# Side-chain changes in a nanobody against a Crp/Fnr family regulator

The site on this target, a bacterial Crp/Fnr family transcriptional regulator, mixes hydrophobic strand residues with charged and polar neighbours. A binder has to cover the former while compensating the latter for the water they lose.

Target sequence: MVKIEDLKRINLLRDIPVHLLEILAKEAQLNIYGVNTQLITIHESVDNFFMLIMGQVAVKKELTPKVDIIFDYIQSGSSFGTSALLEGSTASYTAVCQEPCEAITLSGKRIRELFKESHELAYYMLQGAARQYKNKMDIRAKMIMKTLDENPELKKDIHDIEDLTHVI

Starting nanobody (VHH) sequence: QVQLVESGGGLVQAGGSLRLSCAASGFTLSDHRNAWYRQAPGKQRELVAAINAEGNLSYADFVKGRFTISRGNAKNTVYLQMNSLSVEDTAVYYCATLDWMPFRANERYWGQGTQVTVSS

The predicted pose of the binder on its target:
């Protein structure tokens, strides 16, 4: 049984009214995972939504067959596996425990059923998910701009569209 | 001064039991999430069990009902009762306080550890 105090520590849930947190707490489980446990596999269905209480999880994607890139580290208070909130969605990344982790898990199937029963719950959780996606996109945009500033040769390959407007 | 001191480790035969204690001073354990970790030589540290401020418990799958975490608030102490011990449980066991927050910078404060050795 999960207590609402643990859920209140999760950033995605910060604006959710207490009566809705009580609904989530009844459905949630608190699990421990060892180092190197792969919680999400890219391109596979995401069966659980995860909220990290202790530890660290790396979010990674294969760049080449021999190289993986880690583009995020999930810290305590953050969540991942938001694809579980959506029907038919598959994972966009692989998530692996970098140290021993304790996480709150919610069944994707069960939470999607709860969304149909409570549009209020769906509103708050999907708003939290949207906020998280926006923040991650803003971070990625900043990283792209920093990379271009540090590698001026890459800017030479970025052309003004103005020359294309003359081709009609 | 903030301190966590583990005790109760030792040598035990397989199938035996030990009770580990983690006494805290300088802060109130029950205001925090408390955990037991273990680390065997050449292996990575494992989270064994945790108890939150409200008394909610979690266990690693390898515990399989053999261990029980508990807290004695009057003694400001966290316990790990370990039953049905096997050689695979041999490790140094560490107590940790999580969400330790006078300065927010550190999410974990560790004790020095206590050795548990299980002989066959």
């Amino acid at each position: 049984m999960v207590k609402i105090e643990d859920l209140k520590r999760i950033n995605l849930l910060r604006d959710i009214p207490v009566h809705l947190l009580e609904i989530l707490a009844k459905e949630a489980q608190l699990n421990i995972y060892g180092v190197n446990t792969q919680l999400i596999t890219i391109h596979e269905s995401v069966d659980n939504f995860f909220m990290l209480i202790m530890g660290q999880v790396a979010v990674k994607k294969e760049l080449t067959p021999k190289v993986d890139i880690i583009f995020d580290y999930i810290q305590s208070g953050s969540s991942f596996g938001t694809s579980a909130l959506l029907e038919g969605s598959t994972a966009s990344y692989t998530a692996v425990c970098q140290e021993p982790c304790e996480a709150i898990t919610l069944s994707g199937k069960r939470i999607r059923e709860l969304f149909k029963e409570s549009h209020e719950l769906a509103y708050y959780m999907l708003q939290g998910a949207a906020r998280q996606y926006k923040n991650k996109m803003d971070i990625r945009a900043k990283m792209i701009m920093k990379t271009l500033d540090e590698n001026p040769e890459l800017k030479k390959d970025i052309h003004d569209i103005e020359d294309l407007t003359h081709v009609i | 001064q903030v301190q966590l001191v583990e005790s109760g480790g030792g040598l035990v035969q397989a199938g035996g039991s030990l009770r580990l204690s983690c006494a805290a001073s300088g802060f109130t354990l029950s205001d925090h999430r408390n955990a037991w970790y273990r680390q065997a030589p050449g292996k990575q540290r494992e989270l064994v069990a945790a108890i939150n401020a409200e008394g909610n418990l979690s266990y690693a799958d390898f515990v399989k009902g053999r261990f029980t975490i508990s807290r004695g608030n009057a003694k400001n102490t966290v316990y790990l009762q370990m039953n049905s011990l096997s050689v695979e449980d041999t490790a140094v066991y560490y107590c940790a306080t999580l969400d330790w927050m006078p300065f927010r910078a550190n999410e974990r404060y560790w004790g020095q550890g206590t050795q548990v050795t299980v002989s066959s």

All structures and outcomes were computed rather than measured, with each change judged from its predicted interface. Numbering is sequential along each chain, not by an antibody scheme, and residues belong to the binder unless labelled as the target's. Each trial was compared with the working design, the best variant up to that point.

## CDR1 and CDR2 against the target's strands

Trial 1 made the change R33→N in CDR1, where arginine formed salt bridges with target D6 and E102 and lay against target I53 and M54. This was a large predicted loss for binding. No reliable complex emerged, probably because the short, neutral asparagine could not span two carboxylates.

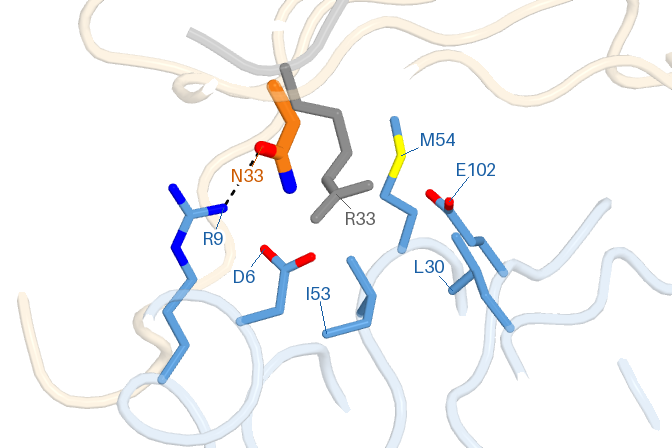
R33→N near target D6, R9, L30, I53, M54 and E102, with the old side chain gray, the new one orange and target residues blue. The close-ups each come from a single predicted structure, whose polar contacts are dashed; the description keeps to bonds found in a majority of the models.

Trial 2 tested S58→N in CDR2, where serine touched target L30 and I32 and hydrogen-bonded to target E102. Bearing this substitution, the binder was predicted to bind more strongly, and it became the working design. Asparagine kept those contacts and also packed against target E102, while W100 gained contact with target R9 and G77. The slightly longer polar side chain may have fitted more snugly.

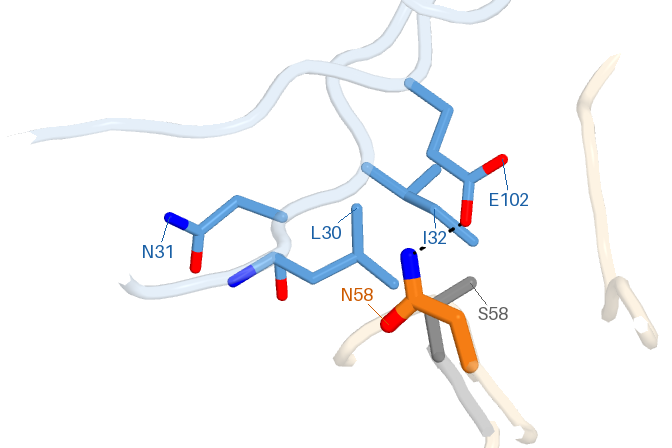
S58→N with target L30, N31, I32 and E102.

Trial 3 replaced that asparagine, seated on target L30, I32 and E102, through N58→K. Introducing it brought a steep decline in predicted binding. The binder could not be placed with confidence, suggesting that lysine's length outweighed any attraction to target E102.

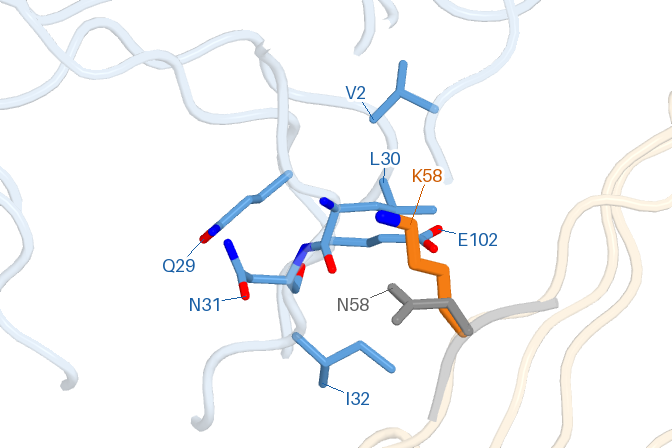
N58→K overlaid on the earlier pose, near target L30, I32 and E102.

## CDR3 and CDR2 at the target's loops and helix

Trial 4 made N106→Y in CDR3, where asparagine touched and hydrogen-bonded to target S76. The change was predicted to leave binding about the same and was not kept. Tyrosine still touched target S76 but bonded to the backbone of target G55, plausibly an even exchange.

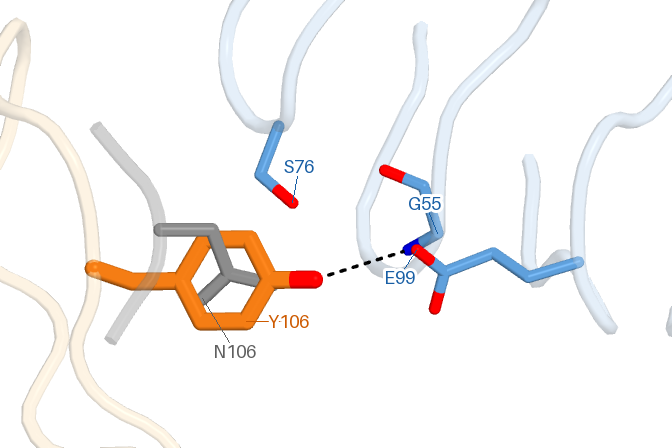
N106→Y with target G55, S76 and E99.

Trial 5 combined E54→Y/W100→Q. E54 rested on target E5, while W100 covered target R9, I53, S76 and G77 and shared a backbone hydrogen bond with that arginine. The pair was modelled as affinity-reducing. Y54 still met target E5, but Q100 made only a hydrogen bond to target R9, and N106 lost its bond to target S76. Lost aromatic packing was a plausible cause, although neither change was isolated.

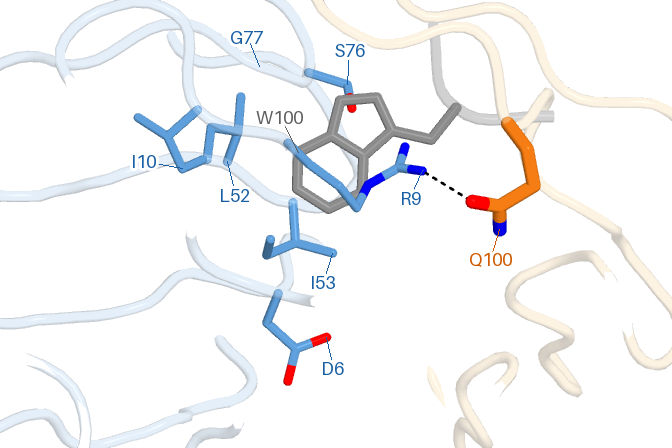
W100→Q with target R9, I53, S76 and G77.

Trial 6 applied E54→R to the glutamate lying against target E5. The computed hold on the target was far looser, with no dependable pose. The contacts did not explain this, since a positive charge beside target E5 would seem favourable.

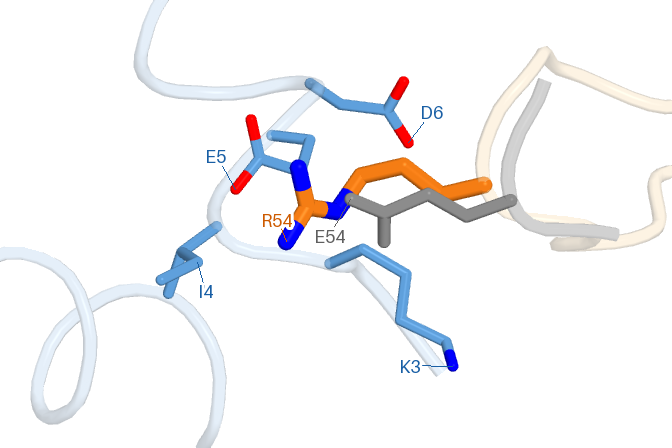
E54→R overlaid on the earlier pose, near target K3, I4, E5 and D6.

Trial 7 paired E54→N/N58→W, altering the contact with target E5 and the seat on target L30, I32 and E102. The combination was a large predicted loss for binding and left the binding mode unresolved. Tryptophan may have been too bulky, but its effect could not be separated from that of N54.

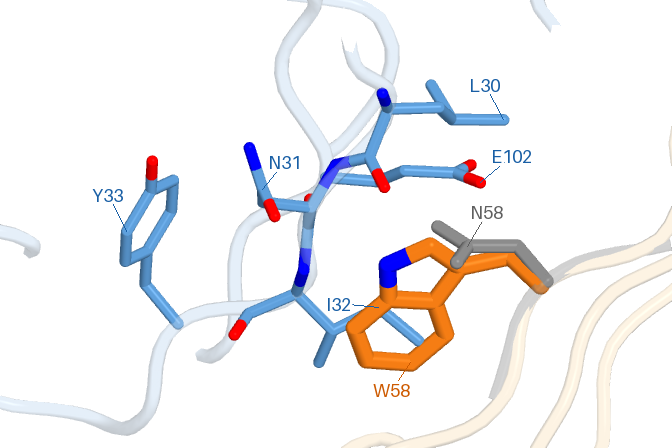
N58→W overlaid on the earlier pose, near target L30, I32, Y33 and E102.

Trial 8 made M101→L at a CDR3 position lacking any consistent target contact. With leucine, the binder was expected to bind more strongly, and the change was carried forward. L101 made no consistent contact either, so the interface offered no direct explanation.

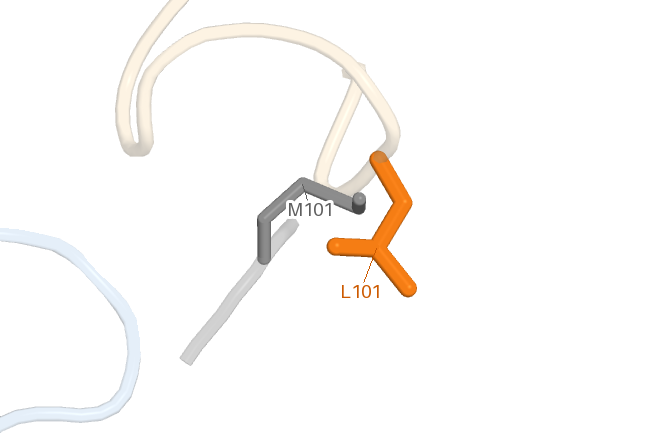
M101→L, with the old binder overlaid on the new pose and no target residue close enough to draw.

## Polar contacts around target D6 and E102

Trial 9 combined N58→K/N106→D. N58 sat on target L30, I32 and E102, and N106 now hydrogen-bonded to target G55, Q75 and S76. Introducing both gave a sharp decline in modelled binding and no trustworthy complex. Lysine alone had already done likewise, so the aspartate's effect remained unknown.

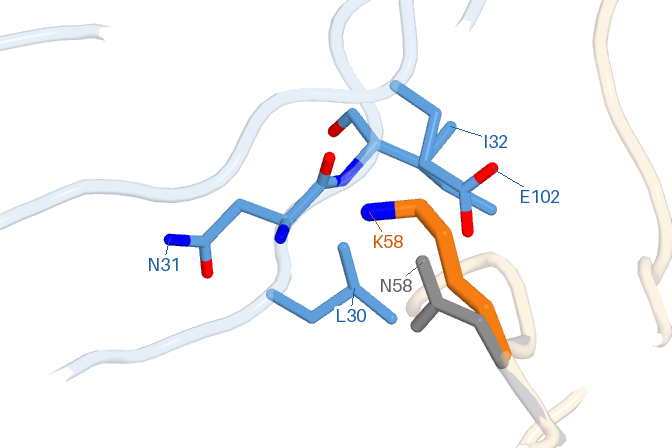
N58→K overlaid on the earlier pose, near target L30, N31, I32 and E102.

Trial 10 tested N52→I in CDR2, replacing a hydrogen-bond partner of target D6. The change was predicted to weaken binding greatly, and the binder's placement became uncertain. Isoleucine cannot supply that bond and probably left the carboxylate facing a nonpolar group.

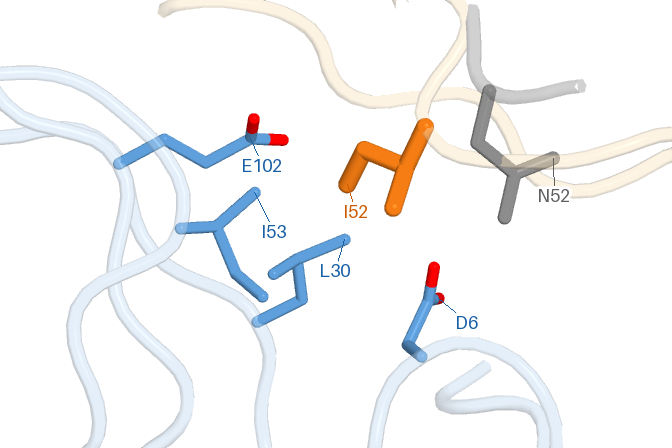
N52→I overlaid on the earlier pose, near target D6, L30, I53 and E102.

Trial 11 made R33→Q/R108→S. R33 bridged target D6 and E102, and R108 in CDR3 paired with target E99. The prediction classed this as strongly affinity-reducing, with no settled pose. Removing three salt bridges was the likely cause, although the share belonging to R108 was not isolated.

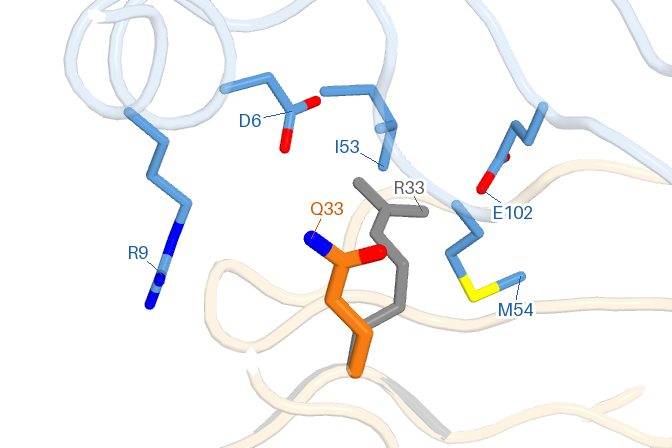
R33→Q overlaid on the earlier pose, near target D6, I53, M54 and E102.

## CDR3 and the surface around target M54

Trial 12 introduced D99→E/R104→G at two CDR3 positions that then had no persistent target contact. The predicted hold was tighter, and both changes entered the working design. Neither new residue steadily touched the target, but Y37 gained target M54, L98 gained target S76, and L47 shifted from target M54 to target E102. N106 lost a hydrogen bond to target S76. The loop may have reseated the binder, though neither change could be credited alone.

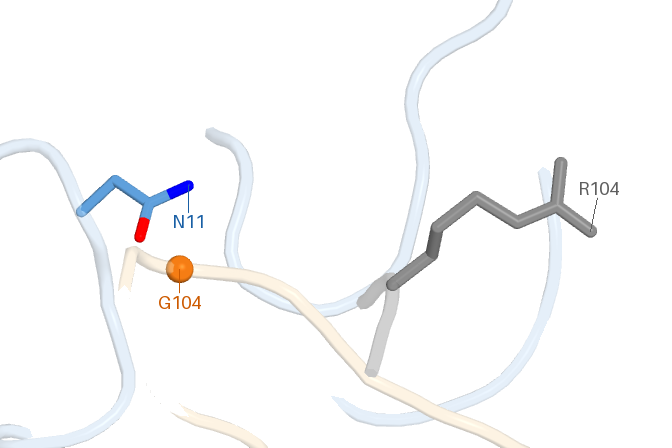
R104→G near target N11, with the old binder overlaid on the new pose.

Trial 13 tested R33→Y, replacing the arginine that lay across target I53 and M54 and bridged target D6 and E102. It was a large loss for computed binding, and no convincing complex formed. An aromatic ring offers packing but no positive charge, which this position apparently needed.

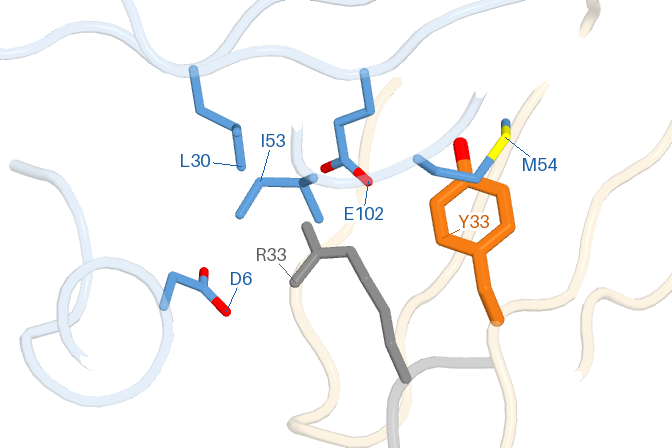
R33→Y with target D6, L30, I53, M54 and E102.

Trial 14 made L98→I in CDR3, where leucine contacted target I53, M54 and S76. Bearing isoleucine, the binder was predicted to bind less strongly. I98 reached only target M54, which also lost Y37 and regained L47. Branching nearer the backbone probably kept the side chain from covering the same patch.

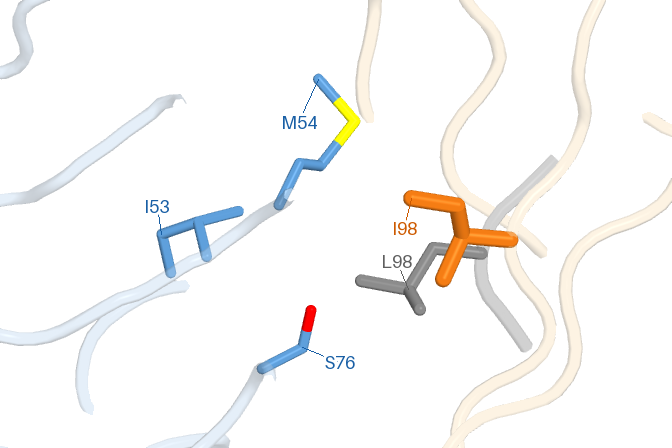
L98→I with target I53, M54 and S76.

## CDR2 from target K3 to the strands

Trial 15 combined S30→R/N56→G. S30 in CDR1 had no regular target contact, while N56 in CDR2 leaned on target K3. Introducing them produced no appreciable shift in predicted binding, and neither was kept. R30 found no steady partner and G56 only grazed target K3, suggesting that this contact contributed little.

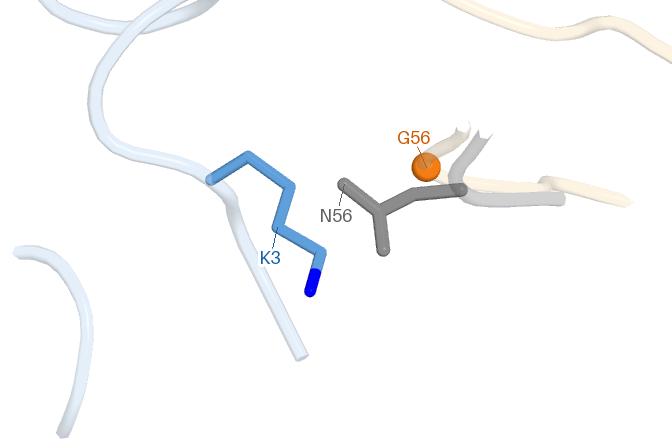
N56→G with target K3.

Trial 16 paired N58→Y/G104→H. N58 contacted target L30, I32 and E102, whereas G104 had no stable partner. The pair was predicted to weaken binding severely and yielded no reliable arrangement. Crowding by tyrosine would fit the earlier results at position 58, but histidine may also have contributed.

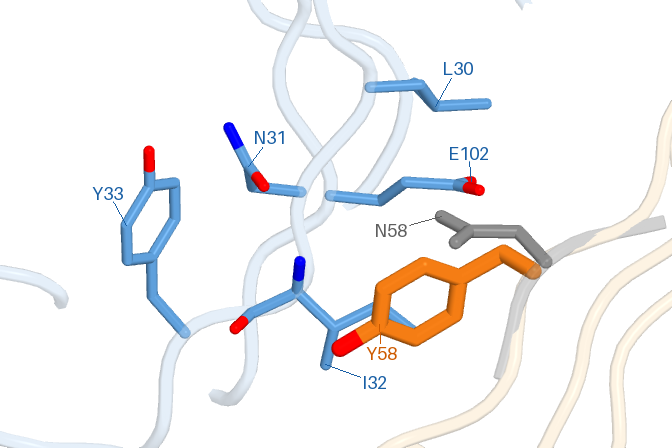
N58→Y overlaid on the earlier pose, near target L30, I32, Y33 and E102.

Trial 17 applied N58→E to the amide that hydrogen-bonded to target E102. The change was modelled as strongly affinity-reducing, leaving the pose undetermined. Glutamate probably added both excess length and repulsion from that acid.

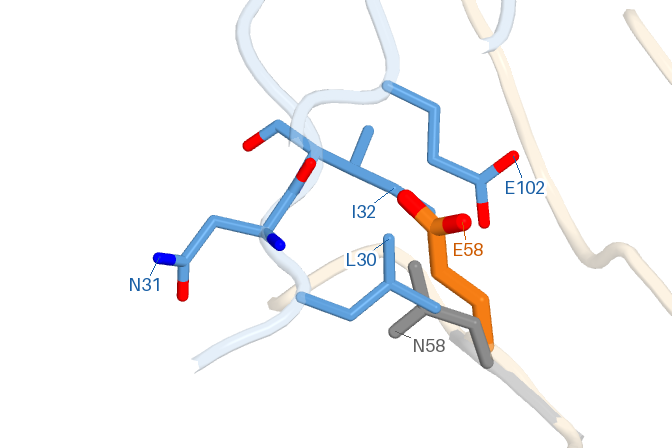
N58→E overlaid on the earlier pose, near target L30, N31, I32 and E102.

Trial 18 made N58→K in the updated working design, where asparagine still met target L30, I32 and E102. The expected hold was much looser, with no credible placement. The intervening CDR3 changes had apparently made no room for lysine.

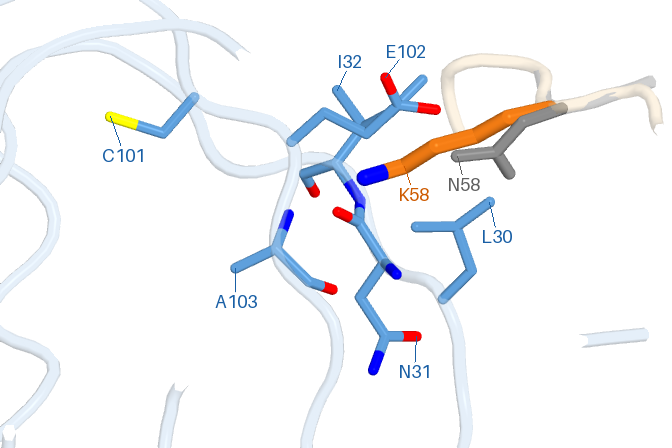
N58→K overlaid on the earlier pose, near target L30, I32, C101 and E102.

## The whole interface

The best design carried S58→N/D99→E/M101→L/R104→G. It ranked far above the start in predicted binding, and its interface was modelled with confidence.

Final sequence: QVQLVESGGGLVQAGGSLRLSCAASGFTLSDHRNAWYRQAPGKQRELVAAINAEGNLNYADFVKGRFTISRGNAKNTVYLQMNSLSVEDTAVYYCATLEWLPFGANERYWGQGTQVTVSS

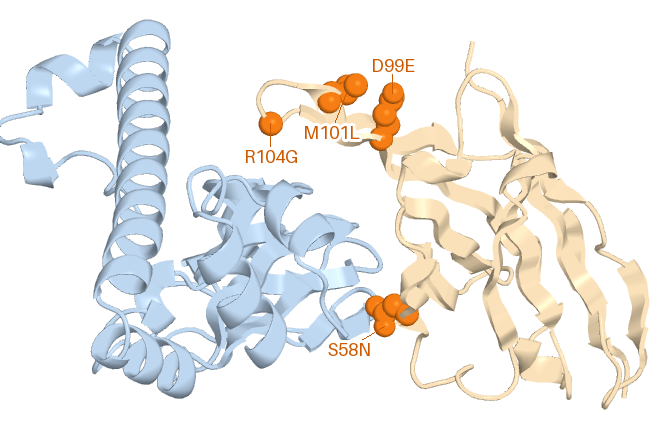
The final complex, with the target pale blue, the binder pale orange and side chains that differ from the start as orange spheres.

The predictions favoured a binder that satisfied target D6 and E102, using arginine at 33 to bridge both and compact asparagines at 52 and 58 to hydrogen-bond to one each. Around these, they favoured leucine at 98 on target I53 and M54 and, less certainly, tryptophan at 100. Framework residues Y37, L47 and A60 added packing and R108 paired with target E99, although none was tested alone. Leucine at 101 and the binder's E99/G104 pair were preferred without steady contacts of their own.

The predictions disfavoured neutral replacements at 33, isoleucine at 52 or 98, arginine at 54, and long charged side chains at 58, probably along with bulky aromatic ones. Positions 30, 56 and 106 appeared more tolerant.